A nanobody against a Kribbella hemerythrin domain-containing protein

The starting design is a 126-residue nanobody that sits against a mostly helical surface of its target, a hemerythrin domain-containing protein from Kribbella. All structures and changes in binding described here are predictions, not measurements.

Target sequence: MIKDLIDLVKQDHREVARLFDQLDRYRHRRPMLRPVLSTLLVAHDRAEEDVVYPRARDAGGAAGVGCRQREHLRTEDLLVRLGRADPDDAVFDSILTDLADRADHHFRREETEVLPALRDRLAEDQLVELAEPFIRSREHHFGERPGERRPTDLRRQAANIGLADVADLADNDLADLLRKLADE

Starting nanobody: EVQLVESGGGVVQPGGSLRLSCAASGFTSSYQLMYWYRQAAGIERELIASIFGTKITFYVDSVKGRFTISRDNSENTMYLQMNSLRAEDTGLYYCARMLLLLDDDDDLDDDDVDYWGQGTLVTVSS

Numbering runs sequentially along each chain, without an antibody scheme. The binder's Tyr35, Leu47, Ser50 and Phe58 gather around the target's Met32. In CDR2, Phe52, Lys55 and Ile56 together cover a largely hydrophobic patch formed by the target's Pro35, Val36, Thr39, Leu40 and Phe142. Tyr31 of CDR1 lies against target Leu40 and Arg138, while CDR3 runs along a polar stretch, the target's Gln11, Glu15, Arg18 and Gln22. Each mutant is made from the best design so far and compared with it.

1. Leu100Lys replaces a CDR3 leucine that rests against target Glu15. One would expect this mutant to bind about as tightly as the starting design. The pose shifts and Lys100 makes a backbone hydrogen bond to target Arg18, while binder Asp112 loses its contact with that arginine. Gain and loss may cancel, and the mutation is not kept.

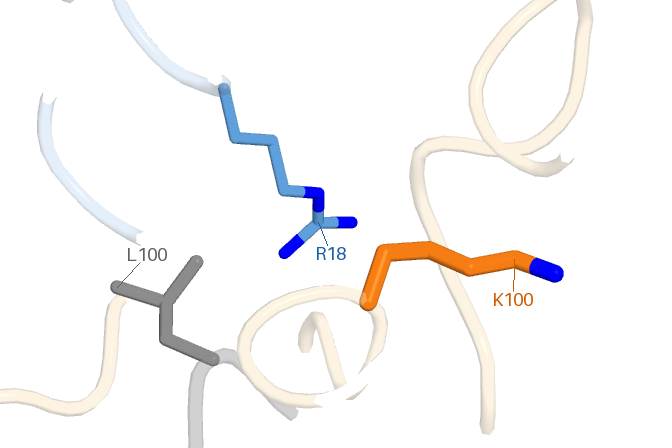
Leu100Lys, with the old binder laid onto the new pose, shows the old side chain in gray, the new one in orange and target Arg18 in blue. The close-ups each come from a single predicted structure, whose polar contacts are dashed; the text follows the consensus of the predictions, so the two can differ.

2. Tyr31Met and Leu102Asp change the tyrosine lying against target Leu40 and Arg138 and a CDR3 leucine with no lasting contact. The computed outcome is essentially flat for binding. Met31 touches target Phe142 instead, and Asp102 finds no partner. One hydrophobic contact may be standing in for another. Neither mutation is carried forward.

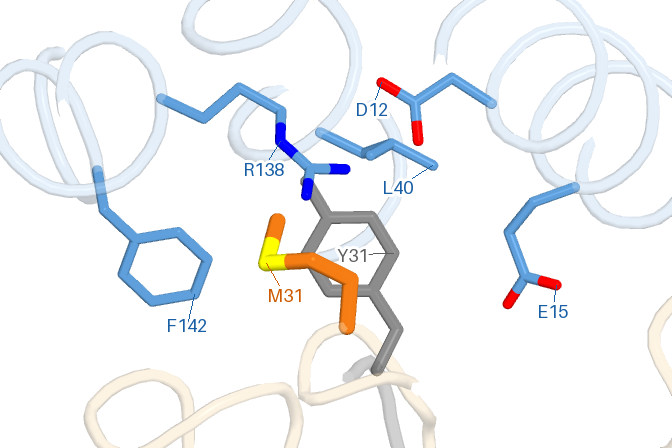
Tyr31Met is shown with target Asp12, Glu15, Leu40, Arg138 and Phe142.

3. Tyr31Asn puts a small amide in place of the same ring beside target Leu40 and Arg138. With this mutation, the binder is predicted to end up binding worse. Asn31 holds no steady contact, and binder Lys55 and Ile56 both lose target Phe142. Asparagine is probably too short and polar to fill the space, so tyrosine stays.

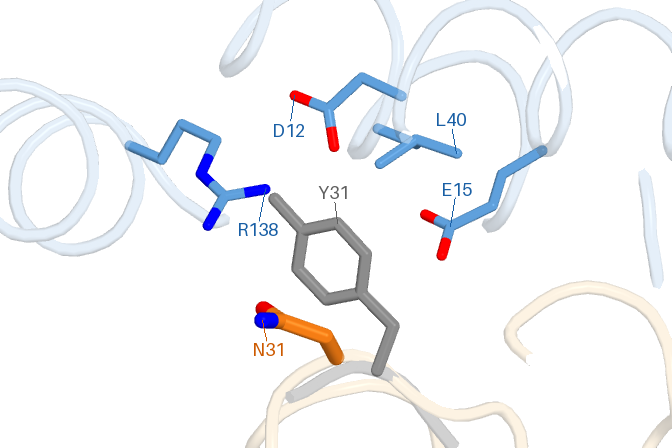
Tyr31Asn is shown with target Asp12, Glu15, Leu40 and Arg138.

4. Asp110Glu lengthens an acidic CDR3 residue that has no regular partner on the target. Following this mutation, the modelled complex is about equally stable. Glu110 has no partner either, which is presumably why the extra methylene matters little. The starting design remains the best so far.

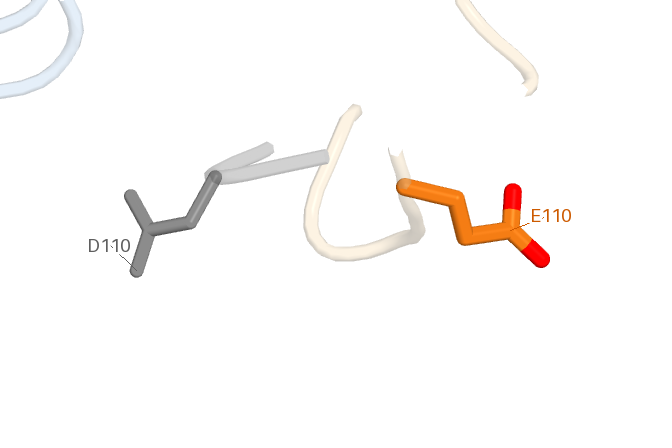
Asp110Glu is shown with the old binder laid onto the new pose and no target residue near enough to draw.

5. Tyr31Asp swaps the ring on target Leu40 and Arg138 for a short acid. Our model estimates that this greatly diminishes binding. The mutant cannot be placed reliably on the target, so there are no new contacts to read. A likely explanation is that it loses the ring's packing and also brings negative charge near the target's Asp12 and Glu15. It is set aside.

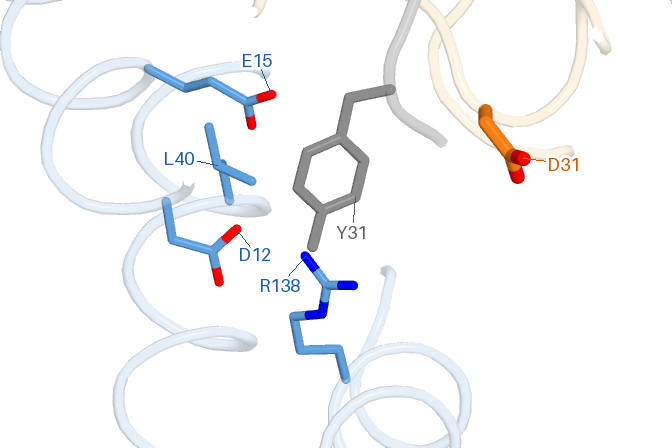
Tyr31Asp is drawn among target Asp12, Glu15, Leu40 and Arg138.

6. Phe58Tyr adds a hydroxyl to the ring on target Pro31 and Met32, and Asp112Ser removes an acid that touches target Arg18 and hydrogen-bonds to target Gln22. One would expect the double mutant to bind about as tightly as the best design so far. Tyr58 keeps both ring contacts, whereas Ser112 lets go of the target. The Asp112 contacts seem dispensable here, unless the tyrosine compensates. Neither mutation is kept.

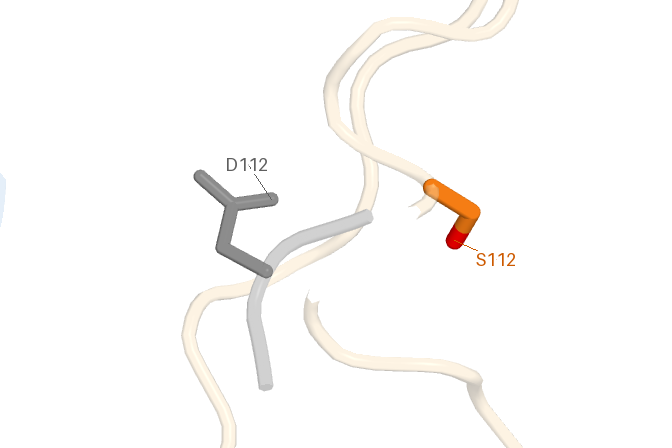
Asp112Ser is shown with the old binder laid onto the new pose and no target residue within drawing range.

7. Leu101Ile and Leu108Val alter two CDR3 leucines, the first against target Gln11 and Glu15, the second without a steady contact. The computed effect on binding is roughly neutral. Ile101 keeps the same neighbours, Val108 meets target Arg18, and binder Asp112 forms a salt bridge with target Arg29. The added contacts bring no evident benefit, and the pair is dropped.

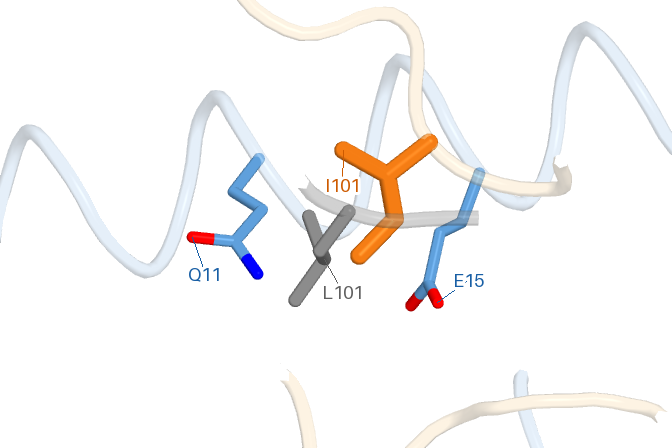
Leu101Ile is shown beside target Gln11 and Glu15.

8. Leu102Val shortens a CDR3 side chain that makes no lasting contact. As for predicted binding, the nanobody ends up about where it was. Val102 also stays free, although binder Leu33 now touches target Val36. Position 102 probably contributes little, in keeping with the aspartate tolerated in mutant 2. Leucine is retained.

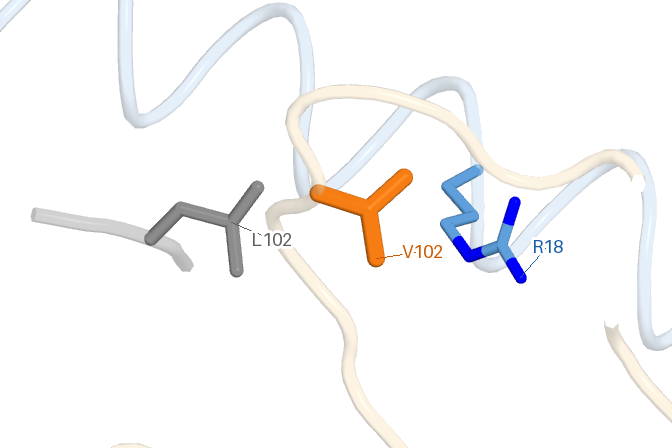
Leu102Val is shown near target Arg18, with the old binder laid onto the new pose.

9. Leu101Gly removes the side chain lying on target Gln11 and Glu15. Following this mutation, the complex is predicted to be about as stable as before. Gly101 only grazes target Arg14 and Arg18, and binder Asp112 loses its contact with the latter. A leucine against such polar neighbours apparently adds little. The starting design still stands.

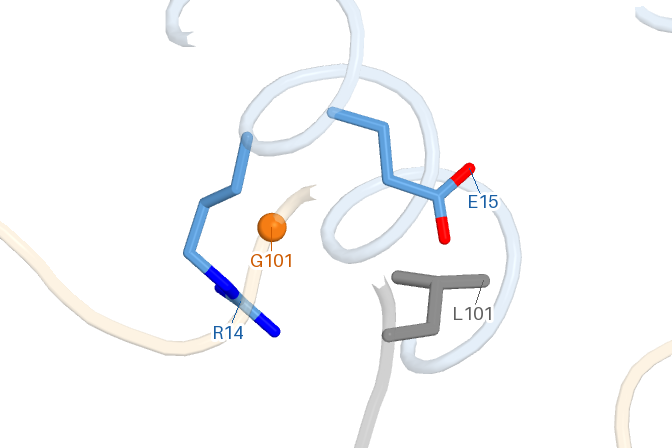
Leu101Gly is shown with target Arg14 and Glu15, the old binder laid onto the new pose.

10. Ile56Thr introduces a hydroxyl where isoleucine touches target Pro35, Thr39 and Phe142. Our model estimates that binding is essentially unchanged. In a shifted pose, Thr56 contacts target Pro35 and Val36 and hydrogen-bonds to target Thr39, and binder Asp112 pairs with target Arg29. However, binder Lys55 and Met98 lose target Phe142 and Gln22, respectively. This looks like an even trade, and it is not kept.

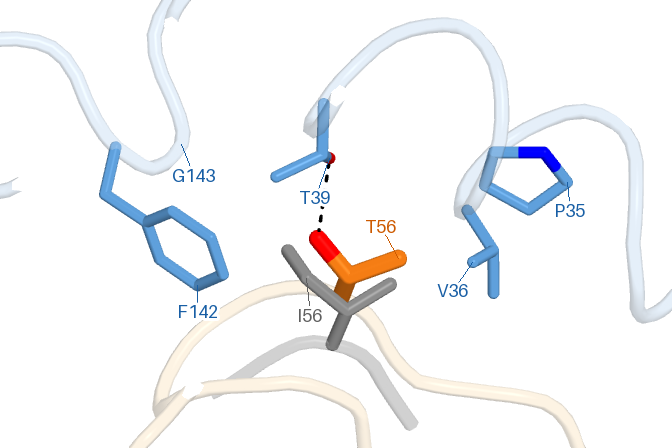
Ile56Thr is shown with target Pro35, Val36, Thr39, Phe142 and Gly143.

11. Tyr31Arg places a long, positive side chain where the ring meets target Leu40 and Arg138. One would expect this mutant to bind more tightly than the starting design. Arg31 forms salt bridges with target Asp12 and Glu15, which seem to outweigh the like charge of nearby target Arg138. Those two acids would also explain why aspartate fares so poorly here. Elsewhere, binder Asp112 trades target Arg18 for a salt bridge with target Arg29, and binder Lys55 leaves target Phe142. This becomes the best design so far.

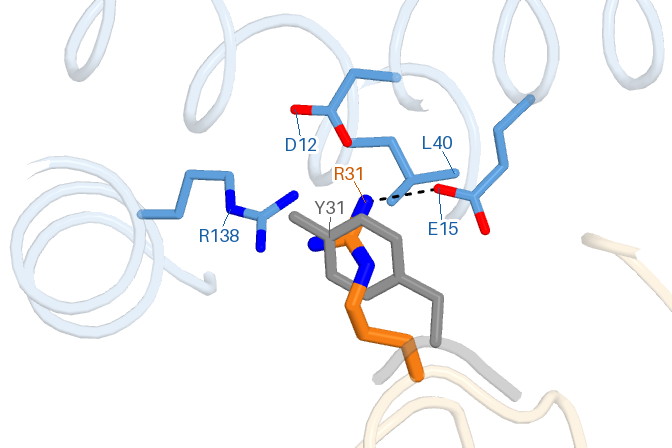
Tyr31Arg is shown with target Asp12, Glu15, Leu40 and Arg138.

12. Phe52Asp puts an acid in place of the CDR2 ring covering target Val36, Leu40 and Phe142. Computed against the Arg31 design, the outcome is strongly negative for binding. No trustworthy pose emerges. The likely cost is twofold: hydrophobic packing is lost, and a carboxylate would have to shed water against a nonpolar surface. Phe52 stays.

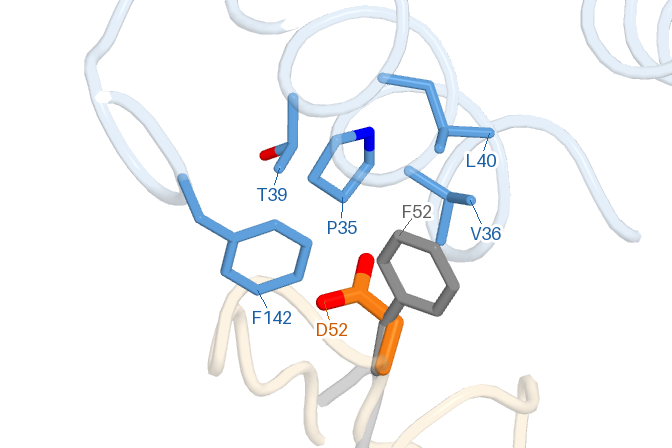
Phe52Asp is laid onto the earlier design's pose, with target Pro35, Val36, Thr39, Leu40 and Phe142.

13. Leu101Arg changes a leucine that now rests on target Glu15 alone. With this mutation, the binder ends up with about the same predicted affinity. Arg101 touches target Gln11 and comes close to the like charge of target Lys3, while binder Leu99 gains a backbone hydrogen bond to target Arg18. Unlike Arg31, this arginine forms no salt bridge, which may be why it adds nothing. It is not carried forward.

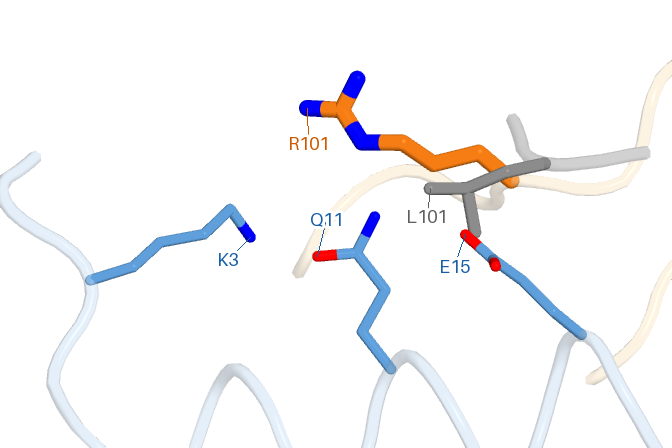
Leu101Arg is shown with target Lys3, Gln11 and Glu15.

14. Gln32Asp changes a CDR1 residue with no steady contact, and Ile56Val trims the side chain on target Pro35, Thr39 and Phe142. Following these mutations, the modelled complex is more stable. Asp32 has no partner, Val56 keeps target Pro35 and Thr39, and binder Asp114 takes over from Asp112 in the salt bridge to target Arg29. The contacts do not clearly explain the gain, and neither mutation can be credited alone. Both join Arg31 in the best design so far.

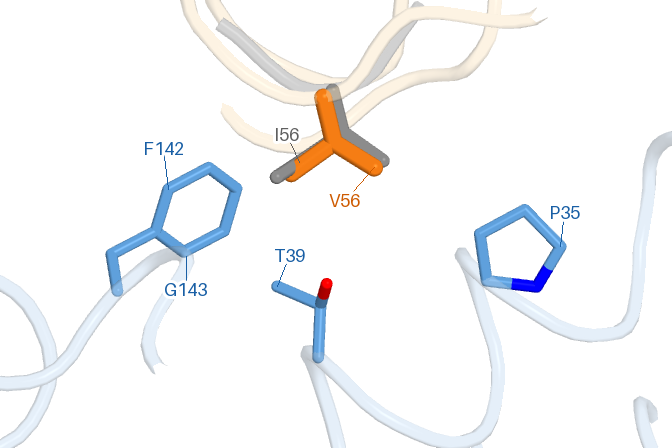
Ile56Val is shown with target Pro35, Thr39, Phe142 and Gly143.

15. Phe58Leu replaces the ring by target Pro31 and Met32, and Asp114Glu lengthens the acid paired with target Arg29. Our model estimates that together they diminish binding. Glu114 preserves the salt bridge, but Leu58 moves onto target Pro35, which binder Val56 loses. Binder Leu100 also leaves target Leu19, though binder Leu99 gains a backbone hydrogen bond to target Arg18. Loss of the ring is a plausible cause but is not tested alone. Both are dropped.

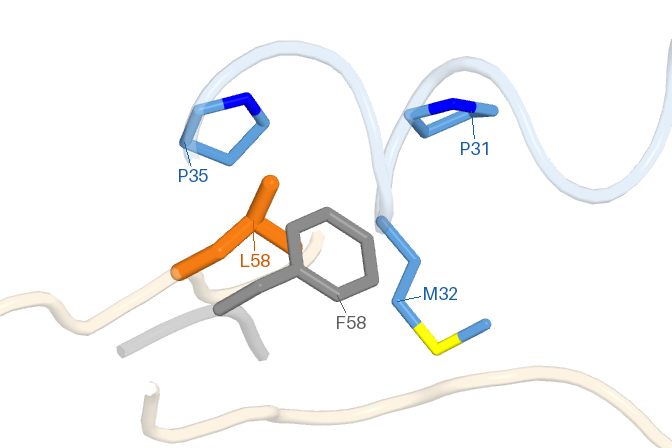
Phe58Leu is shown with target Pro31, Met32 and Pro35.

16. Ser50Val enlarges a residue against target Met32, and Val113Tyr enlarges one that only brushes target Arg18 and Arg29. As for this pair, the binder is predicted to end up binding far worse. Val50 still touches target Met32 and Tyr113 lies on target Arg18, but binder Phe58 loses that methionine and binder Val56 loses target Pro35. Added bulk at either site could be unseating CDR2. Neither is kept.

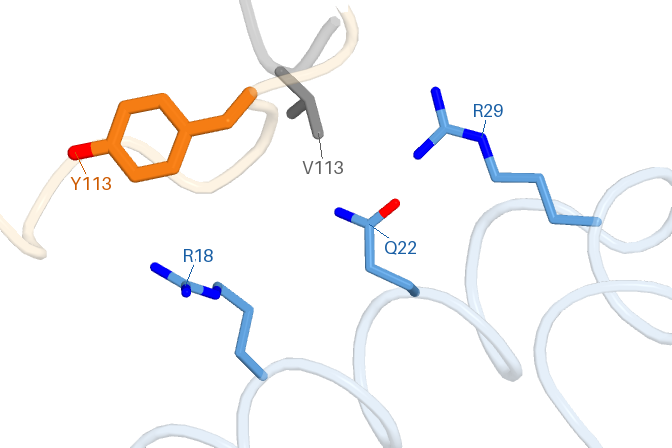
Val113Tyr is shown with target Arg18, Gln22 and Arg29.

17. Met98Trp puts an indole where the CDR3 methionine touches target Gln22. One would expect this mutant to bind more tightly than the best design so far. Trp98 keeps that contact and reaches the target's Leu19 and Leu33. Binder Arg31 and Leu100 gain packing against target Glu15, while binder Leu33 and Phe52 lose target Val36 and Thr39, respectively. The broad ring probably buries hydrophobic surface that methionine leaves uncovered, and the mutation is kept.

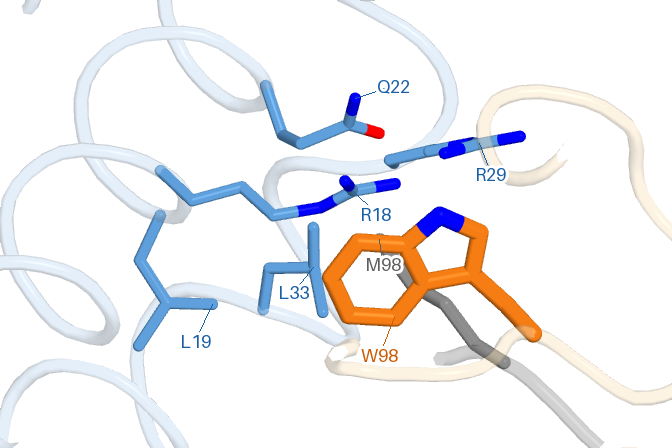
Met98Trp is shown with target Arg18, Leu19, Gln22, Arg29 and Leu33.

The best design overall carries Tyr31Arg, Gln32Asp, Ile56Val and Met98Trp. It is predicted to bind far better than the start, with a confidently modelled interface.

Final nanobody: EVQLVESGGGVVQPGGSLRLSCAASGFTSSRDLMYWYRQAAGIERELIASIFGTKVTFYVDSVKGRFTISRDNSENTMYLQMNSLRAEDTGLYYCARWLLLLDDDDDLDDDDVDYWGQGTLVTVSS

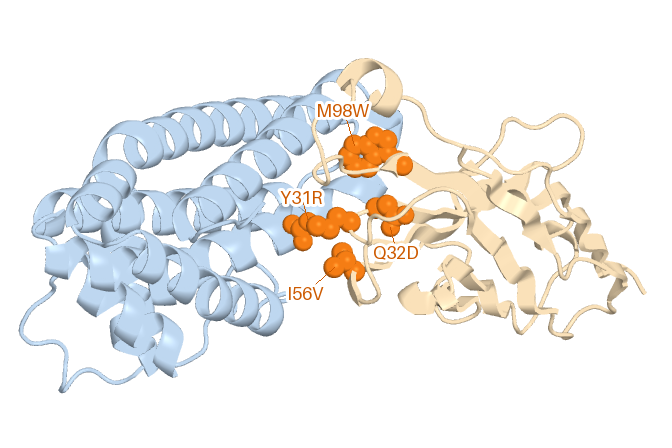
The final complex shows the target in pale blue, the binder in pale orange and the side chains that differ from the start as orange spheres.

Against this target, the predictions favor a hydrophobic centre bordered by complementary charges. The centre takes aromatic side chains on the binder: Phe52 over target Val36, Leu40 and Phe142, Trp98 against target Leu19 and Leu33, and probably a ring at position 58 by target Pro31. Binder Leu33, Tyr35, Leu47 and Ser50 enclose target Met32. A compact Val56 fits over target Pro35 and Thr39, though its benefit is seen only together with binder Asp32.

At the edges, the predictions favor a long positive side chain at binder position 31, reaching target Glu15. The CDR3 acids Asp112 and Asp114 between them pair with target Arg18, Arg25 and Arg29, although their individual worth is not established. Binder positions 100, 101, 102, 108 and 110 tolerate the substitutions tried without predicted gain. The things to avoid are an acid at binder position 31 or 52 and a short amide at 31. With less certainty about which partner is responsible, the predictions also disfavor Leu58 combined with Glu114, and added bulk at 50 and 113 together.